The surface that the binder covered on its target, a bacterial DUF3108 domain-containing protein, was a largely nonpolar stretch of β-strands bordered by short helical segments and loops, with several polar and basic side chains among them. The binder, an 80-residue minibinder, laid its first helix along this surface, while helices 2 and 3 added flanking contacts. All structures and changes in binding described here were computed rather than measured in the laboratory.

Target sequence: MKNTVLLIIYILTILYADDSYPFKSGEKLHYDVSFAGIKAGNAYLEVIDNNESKINNEIHIRFVAKTSFPFSSVYLIDDQIDTWLDINDLYTKKIKRSIKQGNYKKESETKNYYEESISVTNKDTTLINGFLFDPYSLFYLLRTKPLILGQTIKINTFNGKKITPIQIVTKAEETINTVFGSFNCLVIKPFREGSTLLKNKGDMMIWFSNDKKRLPIQIKIKLQYGSMLLKIKEINL

Starting binder sequence: MSKEELMSALAIILVSFHIFDWLIDGGDDVEEFLEEMMERLEDVYDVIYGEDDDDEERKRRVMRRIRRLLKDLLDVDDDD

Predicted starting complex, target first:
């Protein structure tokens, strides 16, 4: 009797230990990018499905940003960022940047060696302390966090050169109209300690669907002369 | 859209694609970022006005206007 009860409790414990993320391999999100209401390009966030990441216990995220017609006829932007996150805590293990802007082309790779407390970008070594998160993986990290109105989350970001402590507050709940209908969203705002994320005239806000998926529906960067807006156009789950 | 309006739009779009990375980098090297953007924007000028454009006065005027636009966008003080 007691051994049977302990086995049942053990099995129930295993069954309740499911902590699957609200995203999985193959998820692809496509955004229209506009500035001041004018179409500027396309952006994509994707969870890459590959066997290497599964073997290494990693999640592979890809961000792509491209100019579109009419501006692509004058100046082509085709940037790709890949980041590899620890599957358990989503801290950044590696980030690779492929920047293509007109005739300008730059490749860089950053690897974080947390046991050695160093980060290496190409040939440059930086001392690090604690788990670090790249800017692009934040859209996935925040999907796993409790987003509670008025509450602030602190995150150490890292771009391969500098650690930037940021704070992220859940500001509001808003309805956003999209090509897929209306989404009730939680609105979050990242900022730096004692300051806005940009100096004097800039601000950033992110709208996550207020549901189990926590999809980033809209991203807005307010600048002096207008806003850059990424608005969801396609969802492939 | 005039050539100057197109130049201004592309300058803002180029900066906007980088501002996400620059923003997380803490904003400490705004002057260096501005100079990097201005170098790429000379290529944009050549696309818009033609690579064999020899109107140096117009180029200086246009690039100065673009620099001022980006300084205002990025809130960079002009010590000059």
């Amino acid at each position: 009797m007691k051994n049977t009860v302990l086995l049942i409790i053990y099995i129930l414990t295993i069954l309740y230990a499911d902590d699957s993320y609200p995203f999985k391999s193959g998820e692809k999100l496509h955004y229209d990018v506009s500035f001041a209401g004018i179409k500027a390009g396309n952006a994509y966030l994707e969870v890459i499905d590959n066997n290497e990441s599964k073997i290494n216990n990693e999640i592979h995220i890809r961000f792509v940003a491209k100019t579109s017609f009419p501006f692509s006829s004058v100046y082509l932007i085709d940037d790709q960022i890949d980041t590899w996150l620890d599957i358990n805590d989503l801290y950044t293990k590696k980030i690779k940047r492929s920047i293509k802007q007109g005739n300008y082309k730059k490749e860089s790779e950053t690897k974080n060696y947390y046991e050695e407390s160093i980060s290496v970008t190409n040939k440059d070594t930086t001392l690090i302390n604690g788990f670090l998160f790249d800017p692009y993986s934040l859209f996935y990290l925040l999907r796993t966090k409790p987003l509670i109105l008025g509450q602030t989350i602190k995150i150490n970001t890292f771009n391969g050169k500098k650690i930037t402590p940021i704070q992220i507050v859940t500001k509001a709940e808003e309805t956003i109209n999209t090509v897929f209908g209306s989404f009730n969203c939680l609105v979050i705002k990242p900022f730096r300690e004692g300051s806005t994320l940009l100096k004097n005239k800039g601000d950033m806000m992110i709208w996550f669907s207020n549901d189990k998926k926590r999809l980033p529906i809209q991203i807005k960067i307010k600048l002096q002369y207008g806003s850059m807006l990424l608005k969801i156009k396609e969802i492939n789950l | 859209m005039s050539k100057e309006e197109l130049m201004s739009a592309l300058a803002i779009i180029l900066v906007s694609f980088h501002i996400f990375d620059w923003l997380i980098d803490g904003g400490d090297d705004v002057e260096e970022f501005l100079e990097e953007m201005m170098e790429r924007l000379e290529d944009v000028y050549d696309v818009i006005y033609g690579e064999d454009d020899d109107d140096e006065e117009r180029k200086r005027r246009v690039m100065r206007r673009i620099r001022r636009l980006l300084k205002d966008l990025l809130d960079v003080d002009d010590d000059d």

Each candidate was made by swapping binder residues in the best design so far, called the reference, and was compared with it.

The interface after L14D/H18Q was predicted to be about as stable as that of the starting design. In helix 1, D14 still touched target I77 and added a hydrogen bond to target Q101, while Q18 bonded to target D79 in place of Q101. Binder D25 lost its bond to target N159. These polar exchanges may have balanced out, and neither swap was kept.

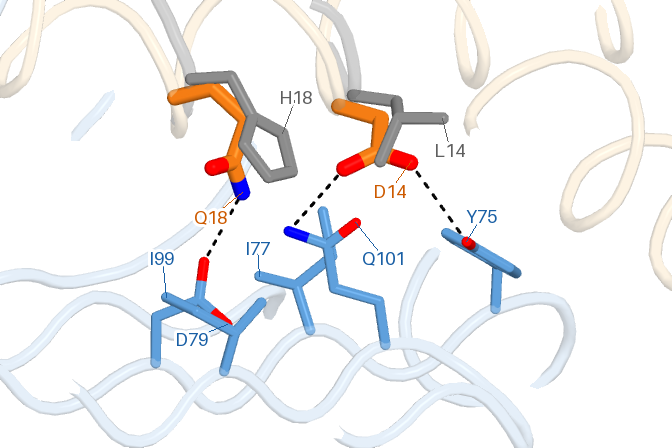
L14D/H18Q beside target I77, D79 and Q101, with old side chains in gray, new ones in orange and target residues in blue. Each close-up shows one of several predicted models, with close polar atoms joined by dashes; some don't hold up in repeat predictions, and the text doesn't count them.

Modelling of L10D/D21E indicated essentially unaltered binding, and the reference stood. In helix 1, L10 had rested against target F71, V74 and Y75, which the aspartate only grazed. E21 preserved the salt bridge to target R97 and the hydrogen bond to target Y136, as a slightly longer acid reasonably could. The contacts did not explain why the loss of nonpolar packing was tolerated.

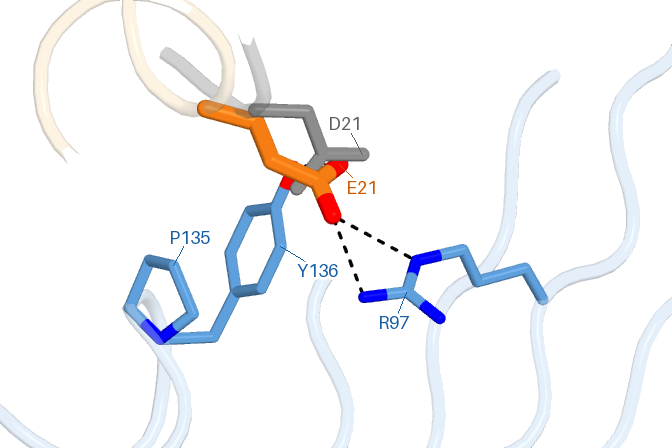
D21E with target R97, P135 and Y136.

Swapping in I19L/D28E gave a stronger predicted binder, which became the reference. L19, in helix 1, met the same target residues as the isoleucine, I221 and L223. In the following loop, E28 lacked the salt bridge that D28 had made with target K162. Leucine generally favors a helix more than isoleucine does, but the contacts showed no clear source of the gain, and neither swap could be credited alone.

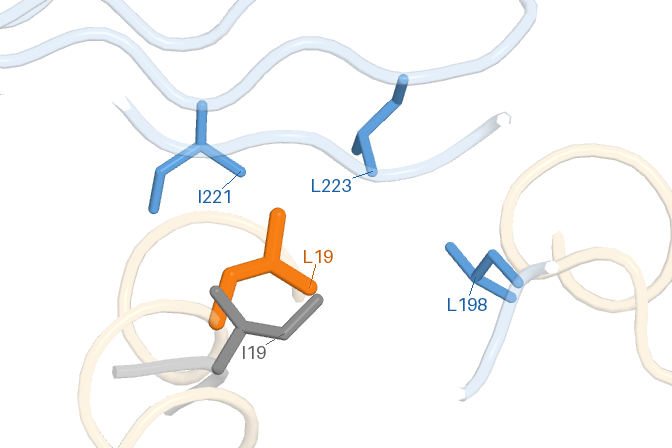
I19L with target L198, I221 and L223.

With L74T, the modelled interface was less stable, and the swap was dropped. L74, in helix 3, had only brushed target L198, and threonine made no lasting contact. Binder F17 also lost touch with target V33, and binder L19 with target I221. The leucine may therefore have helped to position helix 1, a role that a small polar residue would fill poorly.

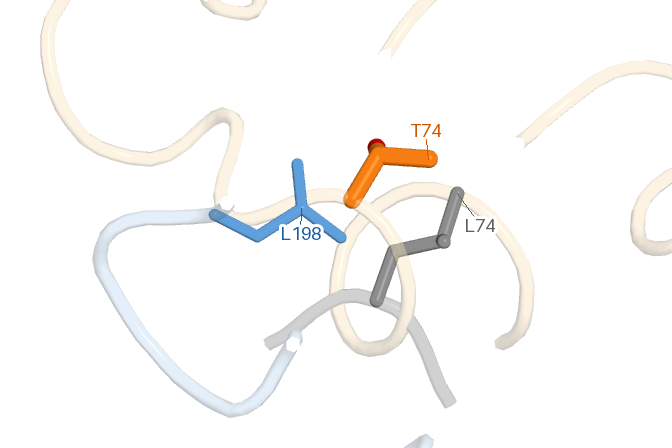
L74T near target L198.

For S16L/I24M, the calculation returned greatly improved binding, and both helix 1 swaps entered the reference. S16 had touched target M228, whereas leucine reached target F35 as well, plausibly filling a nonpolar space. M24 retained target P135 and M204, exchanged target P190 for I166, and made a backbone hydrogen bond to target T157. The binder also shifted on the surface, its L73 gaining contact with target F35 and a main-chain hydrogen bond with target Q224. This candidate could not apportion the gain between the swaps.

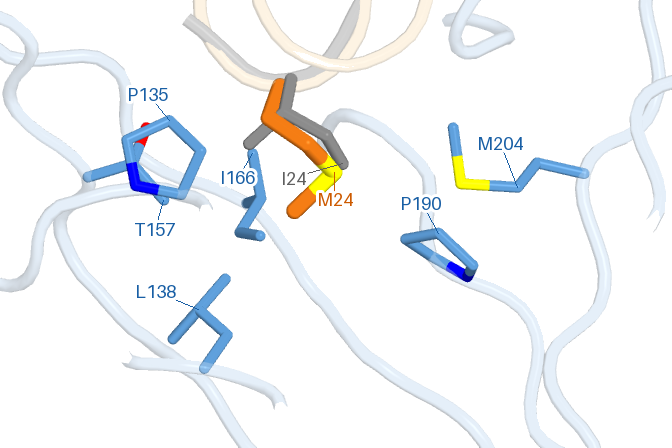
I24M among target P135, T157, I166, P190 and M204.

Introducing L16T left a far weaker predicted binder, so leucine stayed. Threonine kept the contact with target M228 but, like the original serine, did not reach target F35. New contacts elsewhere, including binder M24 with target L138, evidently did not compensate. Since M24 was still present, the result pointed to a large nonpolar side chain at position 16 as important in its own right.

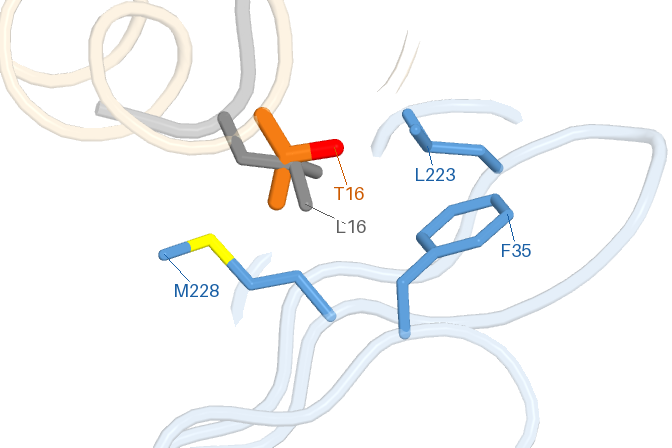
L16T with target F35, L223 and M228.

The interface after H18N was computed to be more stable, and this candidate became the reference. Asparagine kept the histidine's hydrogen bond to target Q101. Nearby on helix 1, L14 gained contact with target Y75 and Q101, and F17 with target V33, although helix 3 lost some contact with target Y225. The smaller side chain may have let its neighbors settle closer while satisfying the same polar partner.

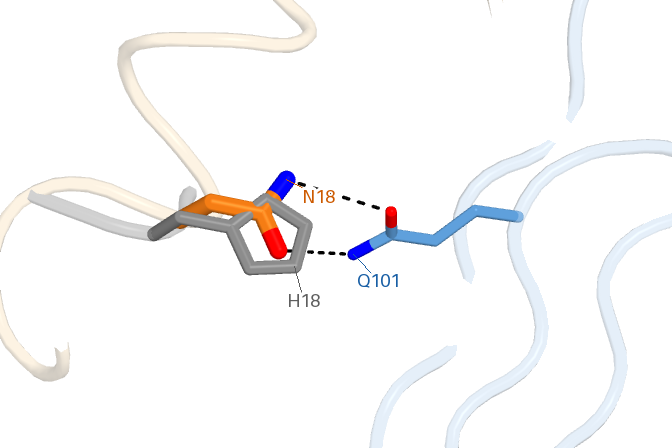
H18N beside target Q101.

The prediction for F17Y/N18H was greatly impaired binding, and the pair was discarded. F17 had lain against target V33, A40, A65, K66, T67 and I77. Tyrosine formed a hydrogen bond to the backbone of target K66 but lost V33, A40 and T67, suggesting that the pocket had little room for a hydroxyl. H18 still bonded to target Q101, but it reversed the preceding favorable swap, so the loss could not be assigned to tyrosine alone.

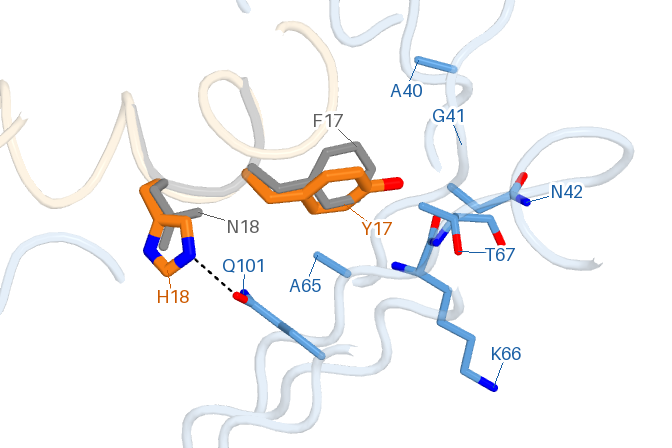
F17Y/N18H with target A40, A65, K66, T67 and Q101.

Swapping in V30P produced a binder expected to be about as good as the reference, which was retained. Neither valine nor proline at this helix 2 position made a persistent target contact. Proline often disrupts helices, but it was probably tolerated here because it sat near the start of one.

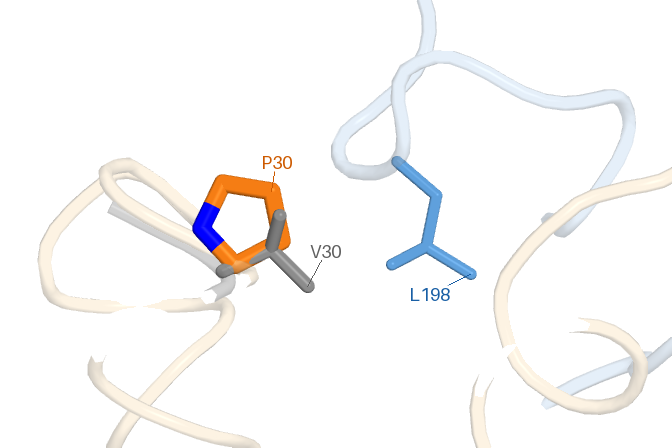
V30P shown with target L198.

After D25S/E28G, the predicted stability of the interface was little changed, and neither swap was carried forward. At the end of helix 1, S25 touched target N159 and made a backbone hydrogen bond to target T164, replacing that of D25 to target K162. Glycine removed the salt bridge to K162 that E28 had by then formed. Helix 3 regained contacts with target Y225, perhaps offsetting this loss.

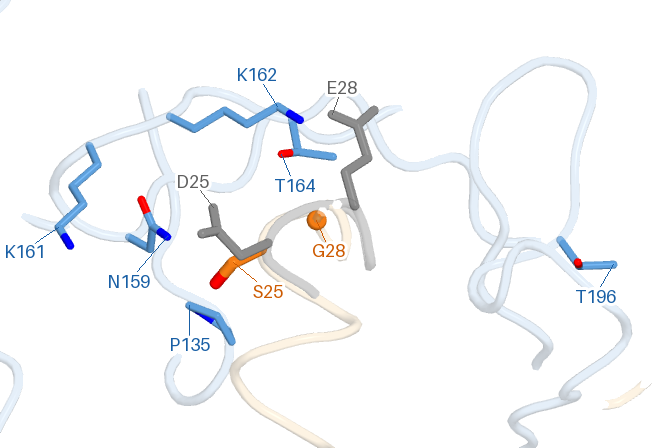
D25S/E28G with target N159, K161, K162 and T164.

Modelling of D43S/D72K showed binding much as before, leaving the reference in place. In helix 2, S43 still touched target N103 but lacked the aspartate's hydrogen bond to its backbone. In helix 3, K72 lay against target Y225 as D72 had, which suggested that this contact depended little on charge.

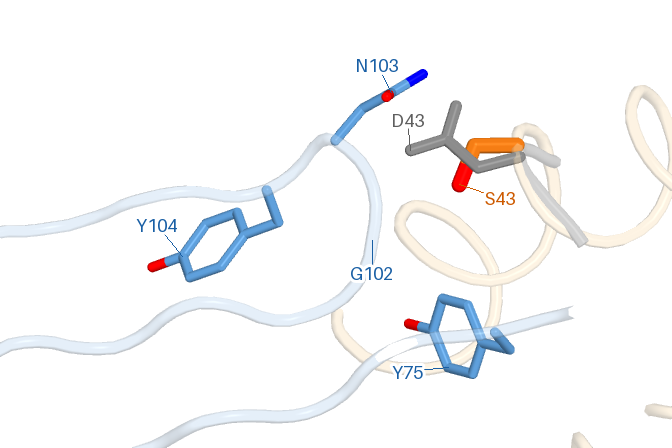
D43S with target Y75, N103 and Y104.

Combining D25S/D43S gave a binder of similar predicted strength, and it was not adopted. Both serines behaved as they had earlier, S25 bonding through the backbone to target T164 and S43 touching target N103 without a hydrogen bond. Binder L6 and A9 lost contact with target F71, while binder E28 gained a salt bridge to target R192. Neither aspartate appeared essential.

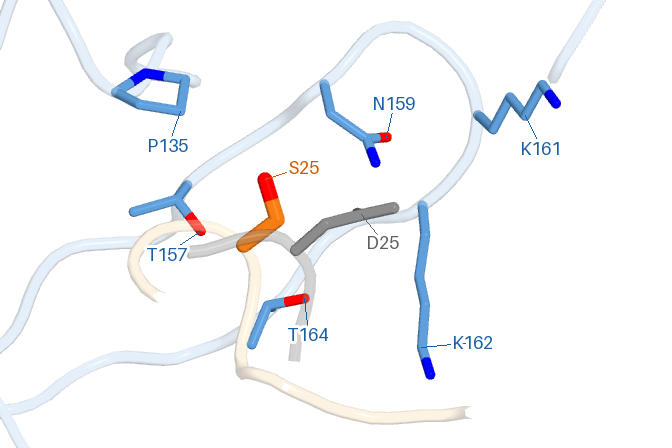
D25S with target N159, K162 and T164.

The interface after D25S/I66A was modelled as roughly equal in stability, so the reference held. S25 again met target N159 and T164. Position 66, in helix 3, had no consistent target partner as either isoleucine or alanine, which may be why shortening it carried no evident cost.

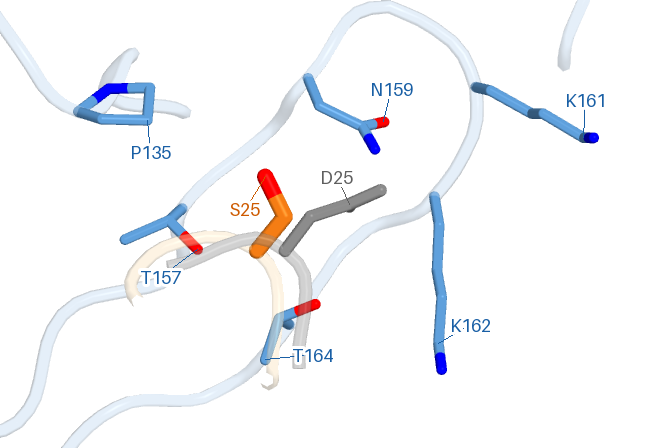
D25S among target P135, T157, N159, K162 and T164.

For F20Y, computed binding was about the same, and phenylalanine was kept. This helix 1 ring sat against target P135, Y136, F139 and M204 in both forms, and tyrosine added a hydrogen bond to the backbone of P135. Here, unlike at position 17, the hydroxyl displaced none of the ring's contacts, though its new bond may only have repaid the cost of removing it from water.

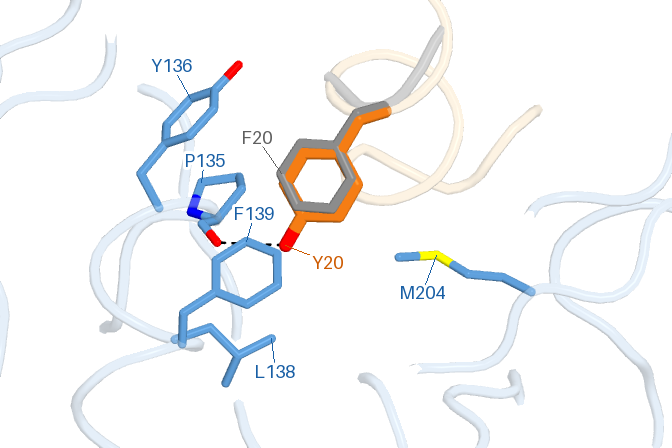
F20Y with target P135, Y136, F139 and M204.

Swapping in D21Q/D43N left an equally good binder by prediction, and the pair was set aside. In helix 1, Q21 kept the hydrogen bond to target Y136 but lost the salt bridge to target R97 and the bond to target N159. In helix 2, N43 preserved the contacts with target N103 and also touched target Y75. The salt bridge thus seemed dispensable, unless N43 masked its loss.

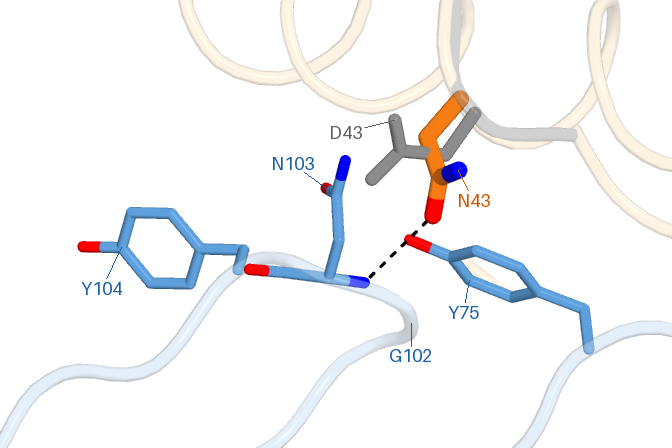
D43N with target Y75, G102, N103 and Y104.

The best design overall was the reference established by H18N. It carried S16L/H18N/I19L/I24M/D28E and was predicted to bind far better than the starting design.

Final binder sequence: MSKEELMSALAIILVLFNLFDWLMDGGEDVEEFLEEMMERLEDVYDVIYGEDDDDEERKRRVMRRIRRLLKDLLDVDDDD

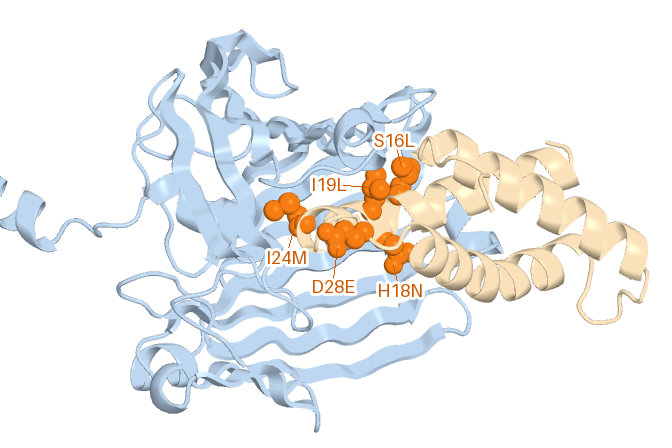
The final complex, with the target in pale blue, the binder in pale orange and side chains that differ from the start as orange spheres.

Taken together, the predictions favored a binder whose first helix presented closely fitting nonpolar side chains to the target. The clearest preferences were for leucine at position 16, spanning target F35 and M228, and for asparagine over histidine at position 18, facing target Q101. Around them, F17 filled the pocket near target A40 and A65, and either phenylalanine or tyrosine served at position 20. L19, against target I221 and L223, and M24, against target P135 and M204, belonged to favorable pairs, although their separate contributions remained unknown.

The predictions were largely indifferent to the tested changes at acidic binder positions 21, 25, 28, 43 and 72, and an added hydrogen bond did not by itself bring a gain. They disfavored a small polar residue at position 16, threonine in place of the seemingly supporting L74 and, less certainly, a hydroxyl on the ring at position 17.